# Mutating an antibody against flagellar protein FlhE

The target is FlhE, a flagellar protein from Enterobacterales. Its binding site combines several strands with the neighbouring loops.

Target sequence: MKRRVMAILALLPLMAQANDGAWSASARGPALSNAGVQASSQPLTASEKINGTMTLVYWRYELNGPAPAGLQARLCSSQRCVPLEGASGATRGLTNVSADEPLRFIFGVEGSGQLKRVLRVLNADVMVNYRGAQ

Starting antibody, heavy and light variable domains: VH: EVQLVQSGAEVKKPGESLKISCKGSGYTFTDYYMGWVRQMPGEGLEWLGIINTLFLGTKYSPSFQGQVTISVDKSINTAYLHWSSLKASDTAMYFCARDTGLEFLSGRGGVLLGPWGQGTLVTVSS VL: EIQMTQSPSTLSASVGDRVTITCRASQSISNYLAWYQQKPGKAPKLLIYKASTLQSGVPSRFSASGSGTEFTLTISGLQPDDFATYYCQQYYSSPTAFGQGTKVEIK

Co-folded model of the target and the binder:
């Protein structure tokens, strides 16, 4: 299975210090056919090991059409999720998570039954700023 | 600290309704699945089902489908197990258990259970 | 549905013994296997996940191995606190399932 990594450009913050840095990753998002369940992206990972902790995380995803009413999205580390508003933004809710910990997008619609249209997340991207160790 | 506190022991007669509760604290309630496990006297653990606490979808063990209802009230961080009509065979210890958060759920629906409530003993006798 | 079979059902042992409990899945579950310890009147306690990963706070005398369909839990140097019932659980797919349990008794 091949993944395309697409760099997030043009809006990178100029906040990097010595030992600080950023990584980016992209994945195809999931499909969701039913309310009440969650759909998860593949893990979004740094390309190399990093010693440090996350600071500000930029995120973005694209849908195959209008968001269904009640769509909720979260960006999660292994033990903590932050809610996402809209289809792009930034969050400090993952501050101090290990800098190279994999992230996943989680999508769902509250309720039960089939959605009128399959929701497809065409692309999901992160750009993770981090502070280096020491 | 993560705590799951269950409602107290129940003594009921066949045909009565019952709703037992499991209140979570010390974590974000909607970040984790909540499950229920039955243990009949002197017997092993039986998975009843789970609920997605954010999106509210349920998945039941086929053996228990239609026999109990799992629900949540997100506003008070509480999950419920509900019988509309109890049977003597419902006599058991019932545990709530949260997913650990140590592994993300796959699309296959498996759940790794971590923190457990203290159990609620339900006795159904005539 | 994935069925989990534990053996033995009951095991008698002395303090200091090395004991081994086995768990067989009816089909491959990769490494999505957990082990729990339960004492009478208490909730189960997670010991091992991912077939071999020790949960935080669990003594190092507990170890586990396996993948696919065959899994083992080993207690090296059994202590008085270890007399309990042990369960395996597959969390590969829904419905998740427990083994029937192994009671470890003092002899």
């Amino acid at each position: 299975m091949k993944r395309r990594v697409m760099a997030i450009l043009a809006l990178l913050p100029l906040m990097a210090q010595a030992n600080d840095g950023a990584w980016s990753a992209s994945a195809r998002g999931p499909a969701l056919s039913n309310a009440g369940v969650q759909a998860s992206s593949q893990p979004l990972t740094a390309s190399e090991k990093i010693n440090g902790t996350m600071t500000l995380v930029y995120w973005r995803y694209e849908l195959n059409g209008p968001a269904p009413a009640g769509l909720q999205a979260r960006l999660c580390s292994s033990q903590r999720c932050v809610p996402l508003e809209g289809a792009s933004g930034a969050t400090r809710g993952l501050t101090n998570v290990s800098a190279d910990e994999p992230l996943r997008f989680i999508f769902g619609v509250e309720g039960s039954g089939q959605l009128k249209r399959v929701l497809r997340v065409l692309n999901a991207d992160v750009m993770v700023n981090y502070r280096g160790a020491q | 600290e993560v705590q799951l506190v269950q409602s107290g022991a129940e003594v009921k007669k066949p045909g009565e309704s019952l709703k037992i509760s499991c209140k979570g604290s010390g974590y974000t309630f909607t970040d984790y699945y909540m499950g229920w496990v039955r243990q009949m006297p002197g017997e092993g653990l039986e998975w009843l089902g789970i609920i997605n606490t954010l999106f509210l979808g349920t998945k039941y063990s086929p053996s228990f489908q239609g026999q109990v209802t799992i629900s949540v009230d997100k506003s008070i961080n509480t999950a419920y197990l509900h019988w509309s009509s109890l049977k003597a065979s419902d006599t058991a210890m019932y545990f709530c258990a949260r997913d650990t958060g140590l592994e993300f759920l796959s699309g296959r629906g498996g759940v790794l259970l971590g923190p457990w409530g203290q159990g609620t003993l339900v006795t159904v006798s005539s | 549905e994935i069925q989990m079979t534990q053996s033995p059902s009951t095991l008698s042992a002395s303090v200091g013994d090395r004991v081994t409990i086995t768990c067989r899945a009816s089909q491959s579950i990769s490494n999505y296997l957990a082990w729990y310890q339960q004492k009478p009147g208490k909730a189960p306690k997670l010991l091992i996940y991912k077939a071999s990963t020790l949960q935080s706070g669990v003594p190092s005398r507990f170890s586990a191995s396996g993948s696919g369909t065959e899994f083992t839990l080993t207690i090296s140097g059994l202590q008085p606190d270890d007399f309990a019932t042990y369960y395996c659980q597959q969390y590969y797919s829904s419905p998740t399932a427990f083994g029937q349990g192994t009671k470890v008794e003092i002899k």

All structures and binding effects described here are computed, not measured in a laboratory. Residues are numbered sequentially along each chain, without an antibody numbering scheme.

At the start, the contacts come from the heavy chain. In its first binding loop, CDR-H1, Asp31 forms a salt bridge with target Arg74. In CDR-H2, heavy Phe55 lies against target Gly36, Gln38, Gln72 and the stretch from Phe107 to Glu110. In CDR-H3, heavy Phe104 meets target Cys76, Ser77, Ser78 and Arg104.

## Heavy Asp31Asn and Tyr33Trp

Are heavy Asp31Asn and Tyr33Trp together deleterious to binding?

Yes, they are predicted to be, so the starting design remains the running best. Heavy Asn31 replaces the salt bridge to target Arg74 with a hydrogen bond and loses target Cys81. Heavy Trp33 adds a hydrogen bond to target Gln38, while heavy Phe55 loses touch with target Glu110. Giving up the charge pair may outweigh the new bond, though neither mutation is tested alone.

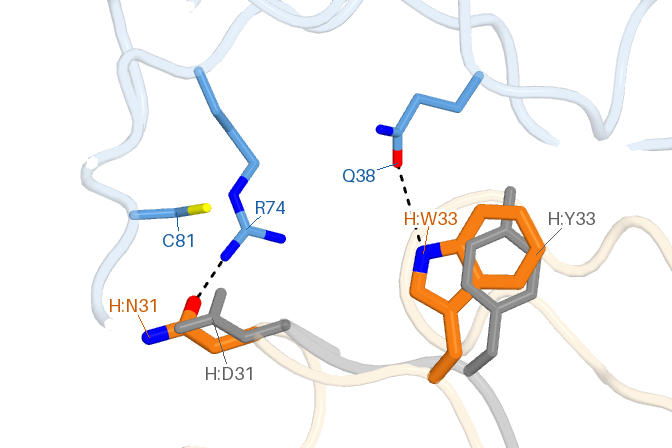
Heavy Asp31Asn and Tyr33Trp, with old side chains in gray, new ones in orange, and target Gln38, Arg74 and Cys81 in blue. Dashes in these pictures mark polar contacts in a single prediction; the description keeps to bonds found in a majority of the models.

## Heavy Tyr33Gln

Put plainly, does heavy Tyr33Gln help or harm binding?

It helps in the prediction and is carried forward. The tyrosine rested against target Gln38, whereas the glutamine has no steady partner, and heavy Phe104 loses target Cys76, Ser77 and Ser78. These losses do not explain the gain.

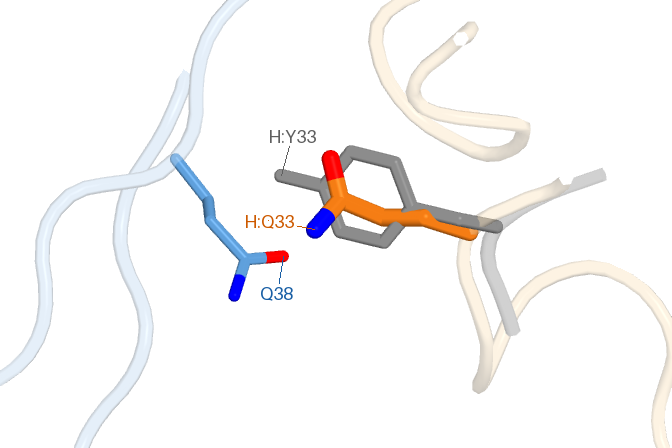
Heavy Tyr33Gln beside target Gln38.

## Heavy Phe104Trp

Is the heavy Phe104Trp variant worth pursuing?

Yes, it is expected to bind better and becomes the running best. By now the phenylalanine only grazes target Arg104. Tryptophan lies against target Ser41, Gln42, Pro43 and Arg104 and hydrogen bonds to the Ser41 backbone. Its larger ring system and its NH donor, which phenylalanine lacks, probably let it engage more of this surface.

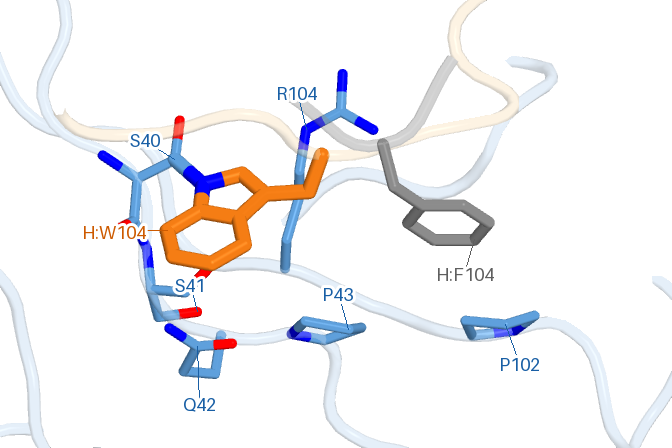
Heavy Phe104Trp among target Ser40, Ser41, Gln42, Pro43, Pro102 and Arg104.

## Heavy Leu54Gln and Phe55Gln

Is pairing heavy Leu54Gln with Phe55Gln deleterious?

Yes, predicted binding is far worse, and the running best stands. Heavy Leu54 leaned on target Arg74, and heavy Phe55 covered a broad patch while its backbone bonded to that of target Gly111. The variant cannot be placed reliably, so its contacts are unknown. Flexible polar side chains are probably poor substitutes for this hydrophobic pair.

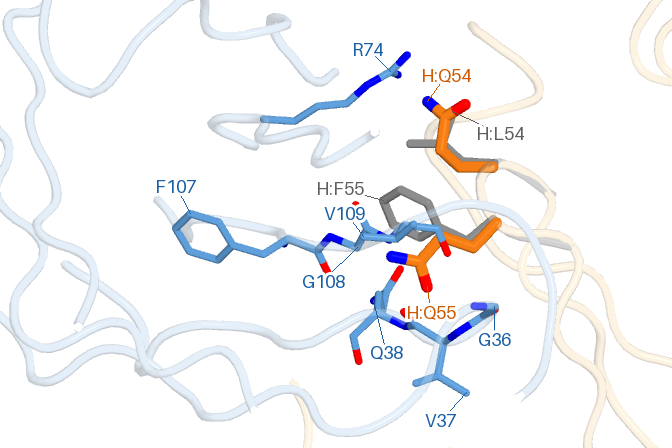
Heavy Leu54Gln and Phe55Gln laid onto the earlier design's pose, with target residues including Gln38, Arg74 and Phe107.

## Heavy Gln33Tyr

Does heavy Gln33Tyr help or harm, now that heavy Trp104 is present?

It harms modelled binding, so glutamine stays. Tyrosine presses on target Gln38, which glutamine only brushed, and heavy Trp104 gains target Ser77 and Ser78. However, heavy Asp31 loses target Arg80, and heavy Tyr32 loses a hydrogen bond to the target Ser78 backbone. The ring may make its own contact at its neighbours' expense.

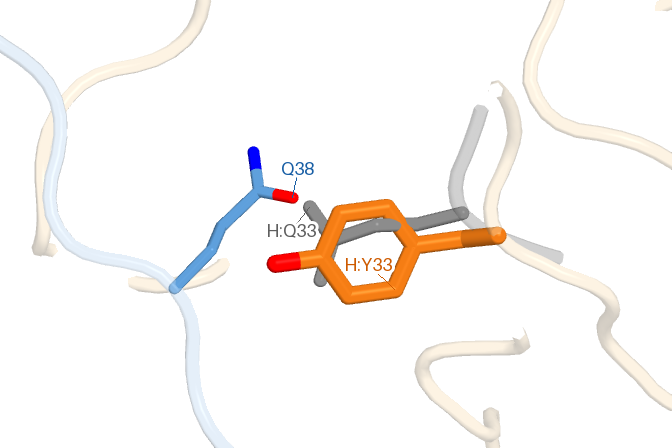
Heavy Gln33Tyr beside target Gln38.

## Heavy Leu105Gly and Ser106Glu

Is a variant with heavy Leu105Gly and Ser106Glu worth pursuing?

Yes, its computed binding is better, and both mutations are kept. Heavy position 105 has no stable contact before or after, and position 106 gives up its packing and hydrogen bond at target Ser40. Elsewhere, heavy Tyr32 gains a bond to the target Arg80 backbone. Glycine may relax the loop, and glutamate may suit an arginine-rich site, but their contributions cannot be separated.

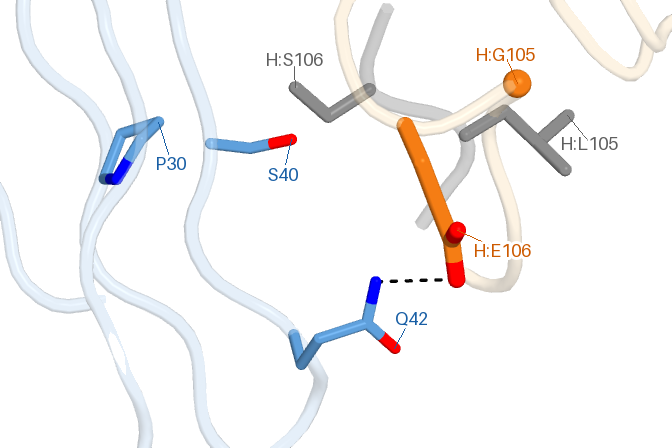
Heavy Leu105Gly and Ser106Glu with target Pro30, Ser40 and Gln42.

## Heavy Gln33Tyr and Glu103Gly

Is combining heavy Gln33Tyr with Glu103Gly deleterious?

No, it is predicted to be about neutral, and the running best is unchanged. Heavy Tyr33 makes less contact with target Gln38 than the glutamine did. Heavy Gly103 bonds through its backbone to target Arg104, where the glutamate had no steady partner, and heavy Leu102 gains target Gln38 and Ile106.

Against that, heavy Asp31 loses its salt bridge, and heavy Tyr32, though now resting on target Gln79, loses its bonds to the target Ser78 and Arg80 backbones. Gains in CDR-H3 appear to cancel losses in CDR-H1.

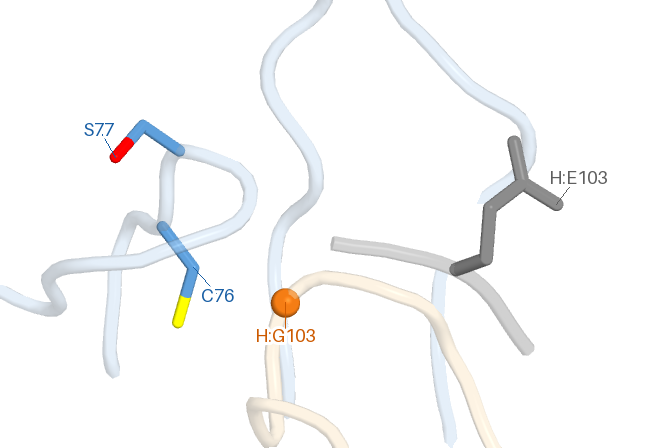
Heavy Glu103Gly near target Cys76 and Ser77, with the old binder laid onto the new pose.

## Heavy Asp31Glu and Phe55Val

Do heavy Asp31Glu and Phe55Val help or harm?

They harm predicted binding greatly and are dropped. No dependable pose emerges. Glutamate keeps the charge that paired with target Arg74 but holds it farther out, while valine is probably too small to cover the patch under heavy Phe55. Either or both could be responsible.

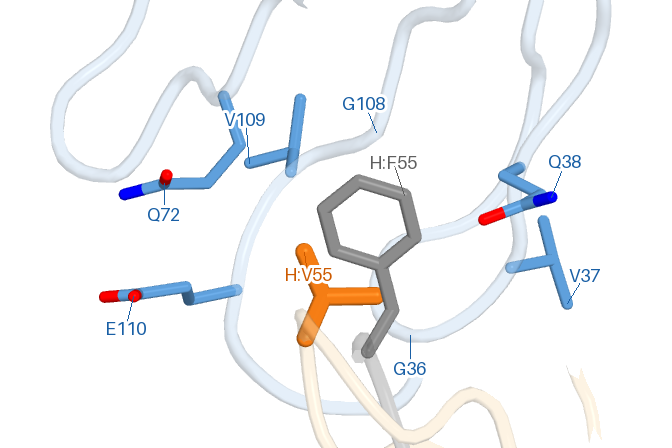
Heavy Phe55Val with target residues including Gly36, Gln38, Gln72 and Val109.

## Heavy Phe55Trp and Leu56Arg

Is the variant carrying heavy Phe55Trp and Leu56Arg worth following up?

No, it is expected to bind far worse and is set aside. Both original residues touched target Glu110, so an arginine could in principle form a salt bridge, but the variant's position on the target is uncertain. Tryptophan may be too bulky here, or arginine may fail to replace leucine's packing.

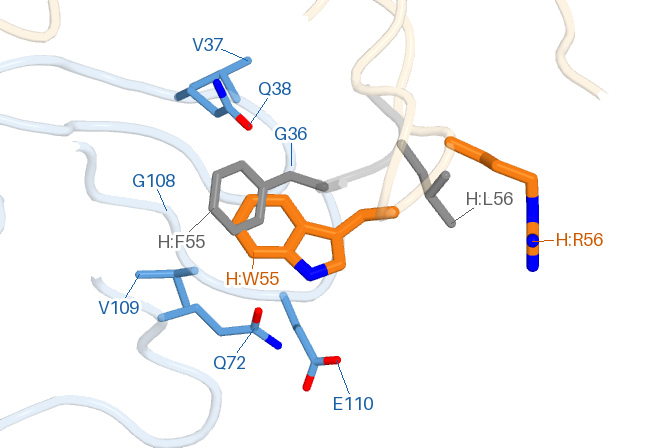
Heavy Phe55Trp and Leu56Arg with target residues including Gln38, Gln72, Val109 and Glu110.

## Heavy Gly101Gln

Is heavy Gly101Gln deleterious to binding?

Yes, strongly so in the prediction, and glycine stays. It lightly touched target Ser78 and Arg104. Glutamine holds no lasting contact, and heavy Tyr32 loses its bond to the target Arg80 backbone. Such modest changes hardly explain so large a drop; the loop may need glycine's small size or backbone freedom.

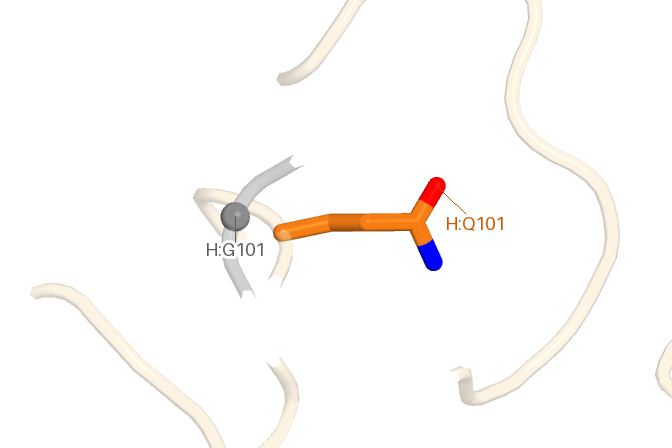
Heavy Gly101Gln, with the old binder laid onto the new pose and no target residue close enough to draw.

## Heavy Leu54Tyr

In plain terms, does heavy Leu54Tyr help or harm?

It harms computed binding severely, so leucine is retained. Leucine sat against target Arg74, whereas the tyrosine variant has no trustworthy pose. This single mutation shows that heavy position 54 is sensitive in its own right, perhaps because a long, rigid ring does not fit.

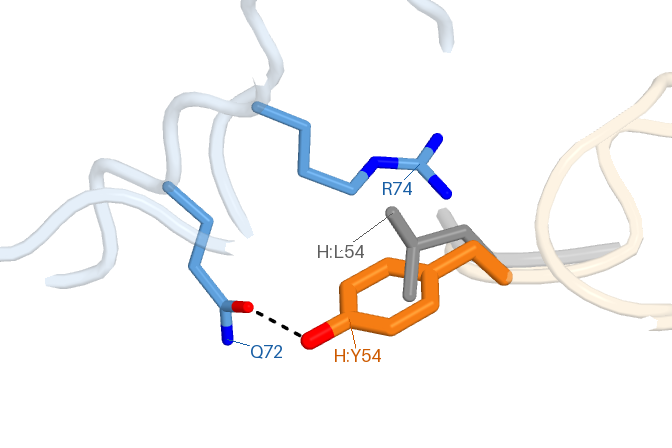
Heavy Leu54Tyr beside target Gln72 and Arg74.

## Heavy Thr53Pro and Glu103Gly

Is heavy Thr53Pro with Glu103Gly worth pursuing?

Yes, this variant is predicted to bind better and becomes the running best. Neither position contacts the target steadily, before or after. Heavy Tyr32 nevertheless gains a bond to the target Ser77 backbone and settles against target Gln79 and Arg80, while heavy Asp31 loses Arg80.

The effect is probably indirect, since proline restricts a backbone and glycine frees it. Heavy Glu103Gly also appeared in the neutral variant, but with a different partner, so neither mutation can take sole credit.

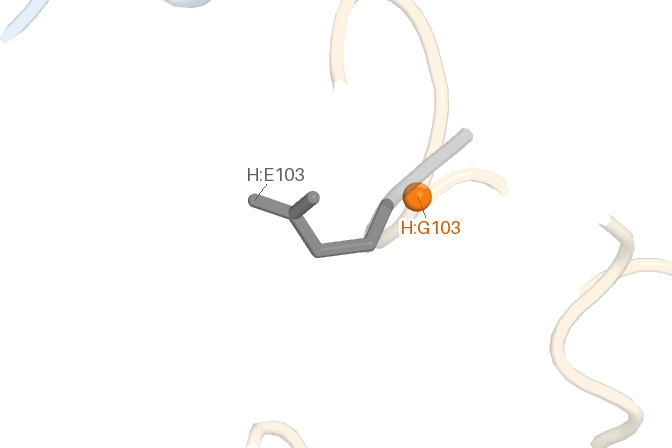
Heavy Glu103Gly, with no target residue near enough to draw.

## Heavy Asp31Tyr and Leu54Phe

Are heavy Asp31Tyr and Leu54Phe deleterious together?

Yes, modelled binding is far worse, and neither is kept. The aspartate paired with target Arg74 and bonded to the target Cys81 backbone, while the leucine lay against target Gln72 and Arg74. The variant cannot be positioned with confidence. Lost charge and crowding around target Arg74 are both plausible causes, consistent with earlier variants at these positions.

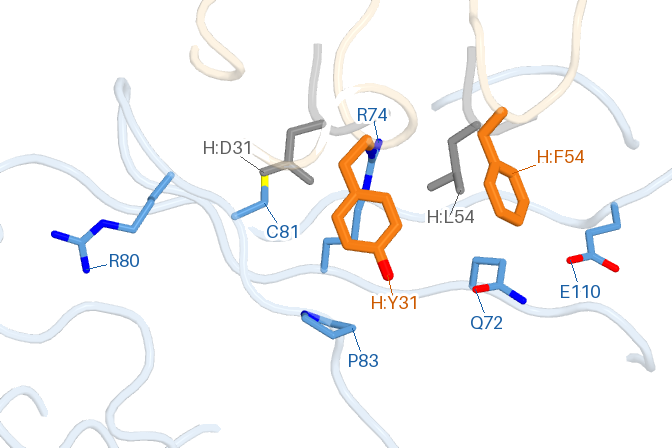
Heavy Asp31Tyr and Leu54Phe with target residues including Gln72, Arg74, Arg80 and Cys81.

## Heavy Trp104Phe

Does heavy Trp104Phe help or harm?

It harms predicted binding greatly, so tryptophan stays. In the running best, it now lies against target Gln38, Cys76, Arg104 and Ile106. Phenylalanine keeps the backbone hydrogen bond to target Arg104 and loses only Cys76. That loss alone seems small for the effect, but both comparisons at this position favor the larger ring system.

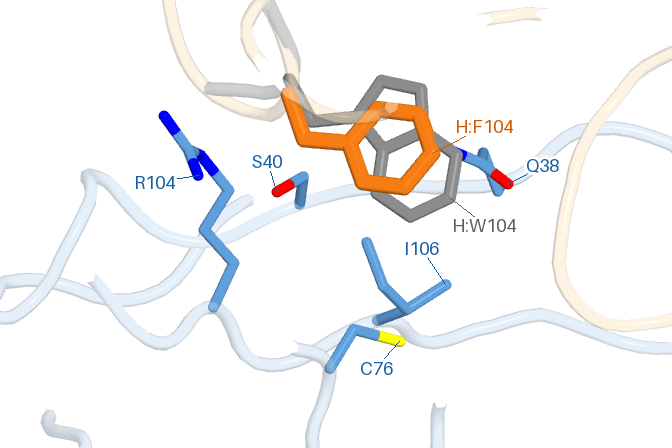
Heavy Trp104Phe among target Gln38, Ser40, Cys76, Arg104 and Ile106.

## The resulting design

The overall best carries heavy Tyr33Gln, Thr53Pro, Glu103Gly, Phe104Trp, Leu105Gly and Ser106Glu, with the light chain unchanged. It is predicted to bind far better than the start, and its interface is modelled with confidence.

Final sequence: VH: EVQLVQSGAEVKKPGESLKISCKGSGYTFTDYQMGWVRQMPGEGLEWLGIINPLFLGTKYSPSFQGQVTISVDKSINTAYLHWSSLKASDTAMYFCARDTGLGWGEGRGGVLLGPWGQGTLVTVSS VL: EIQMTQSPSTLSASVGDRVTITCRASQSISNYLAWYQQKPGKAPKLLIYKASTLQSGVPSRFSASGSGTEFTLTISGLQPDDFATYYCQQYYSSPTAFGQGTKVEIK

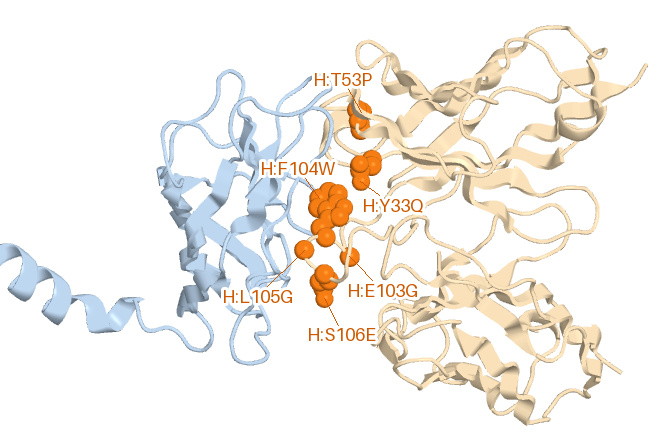
The whole final complex, with the target pale blue, the binder pale orange and side chains that differ from the start as orange spheres.

## What does FlhE want from a binder?

In CDR-H1, the predictions favor a short acidic side chain, heavy Asp31, opposite target Arg74, and heavy Tyr32 bonding to the target backbone from Ser77 to Arg80. At heavy position 33 they prefer glutamine to tyrosine.

In CDR-H2, they favor keeping the hydrophobic run of heavy Leu54, Phe55 and Leu56, flanked by hydrogen bonds from heavy Asn52 to target Gln38 and from heavy Gly57 to target Gly36.

In CDR-H3, they favor a large aromatic, heavy Trp104, in a glycine-rich loop. In the final model, the backbones of heavy Leu102 and Trp104 bond to target Arg104, and that of heavy Gly105 to target Ser40. Heavy Glu106 forms a salt bridge with target Arg104, although it had none when introduced.

The predictions argue against tyrosine at heavy position 54, glutamine at 101 and phenylalanine at 104. Every variant replacing heavy Asp31 or Phe55 also fares worse, though always with a second mutation, so keeping both is the cautious choice.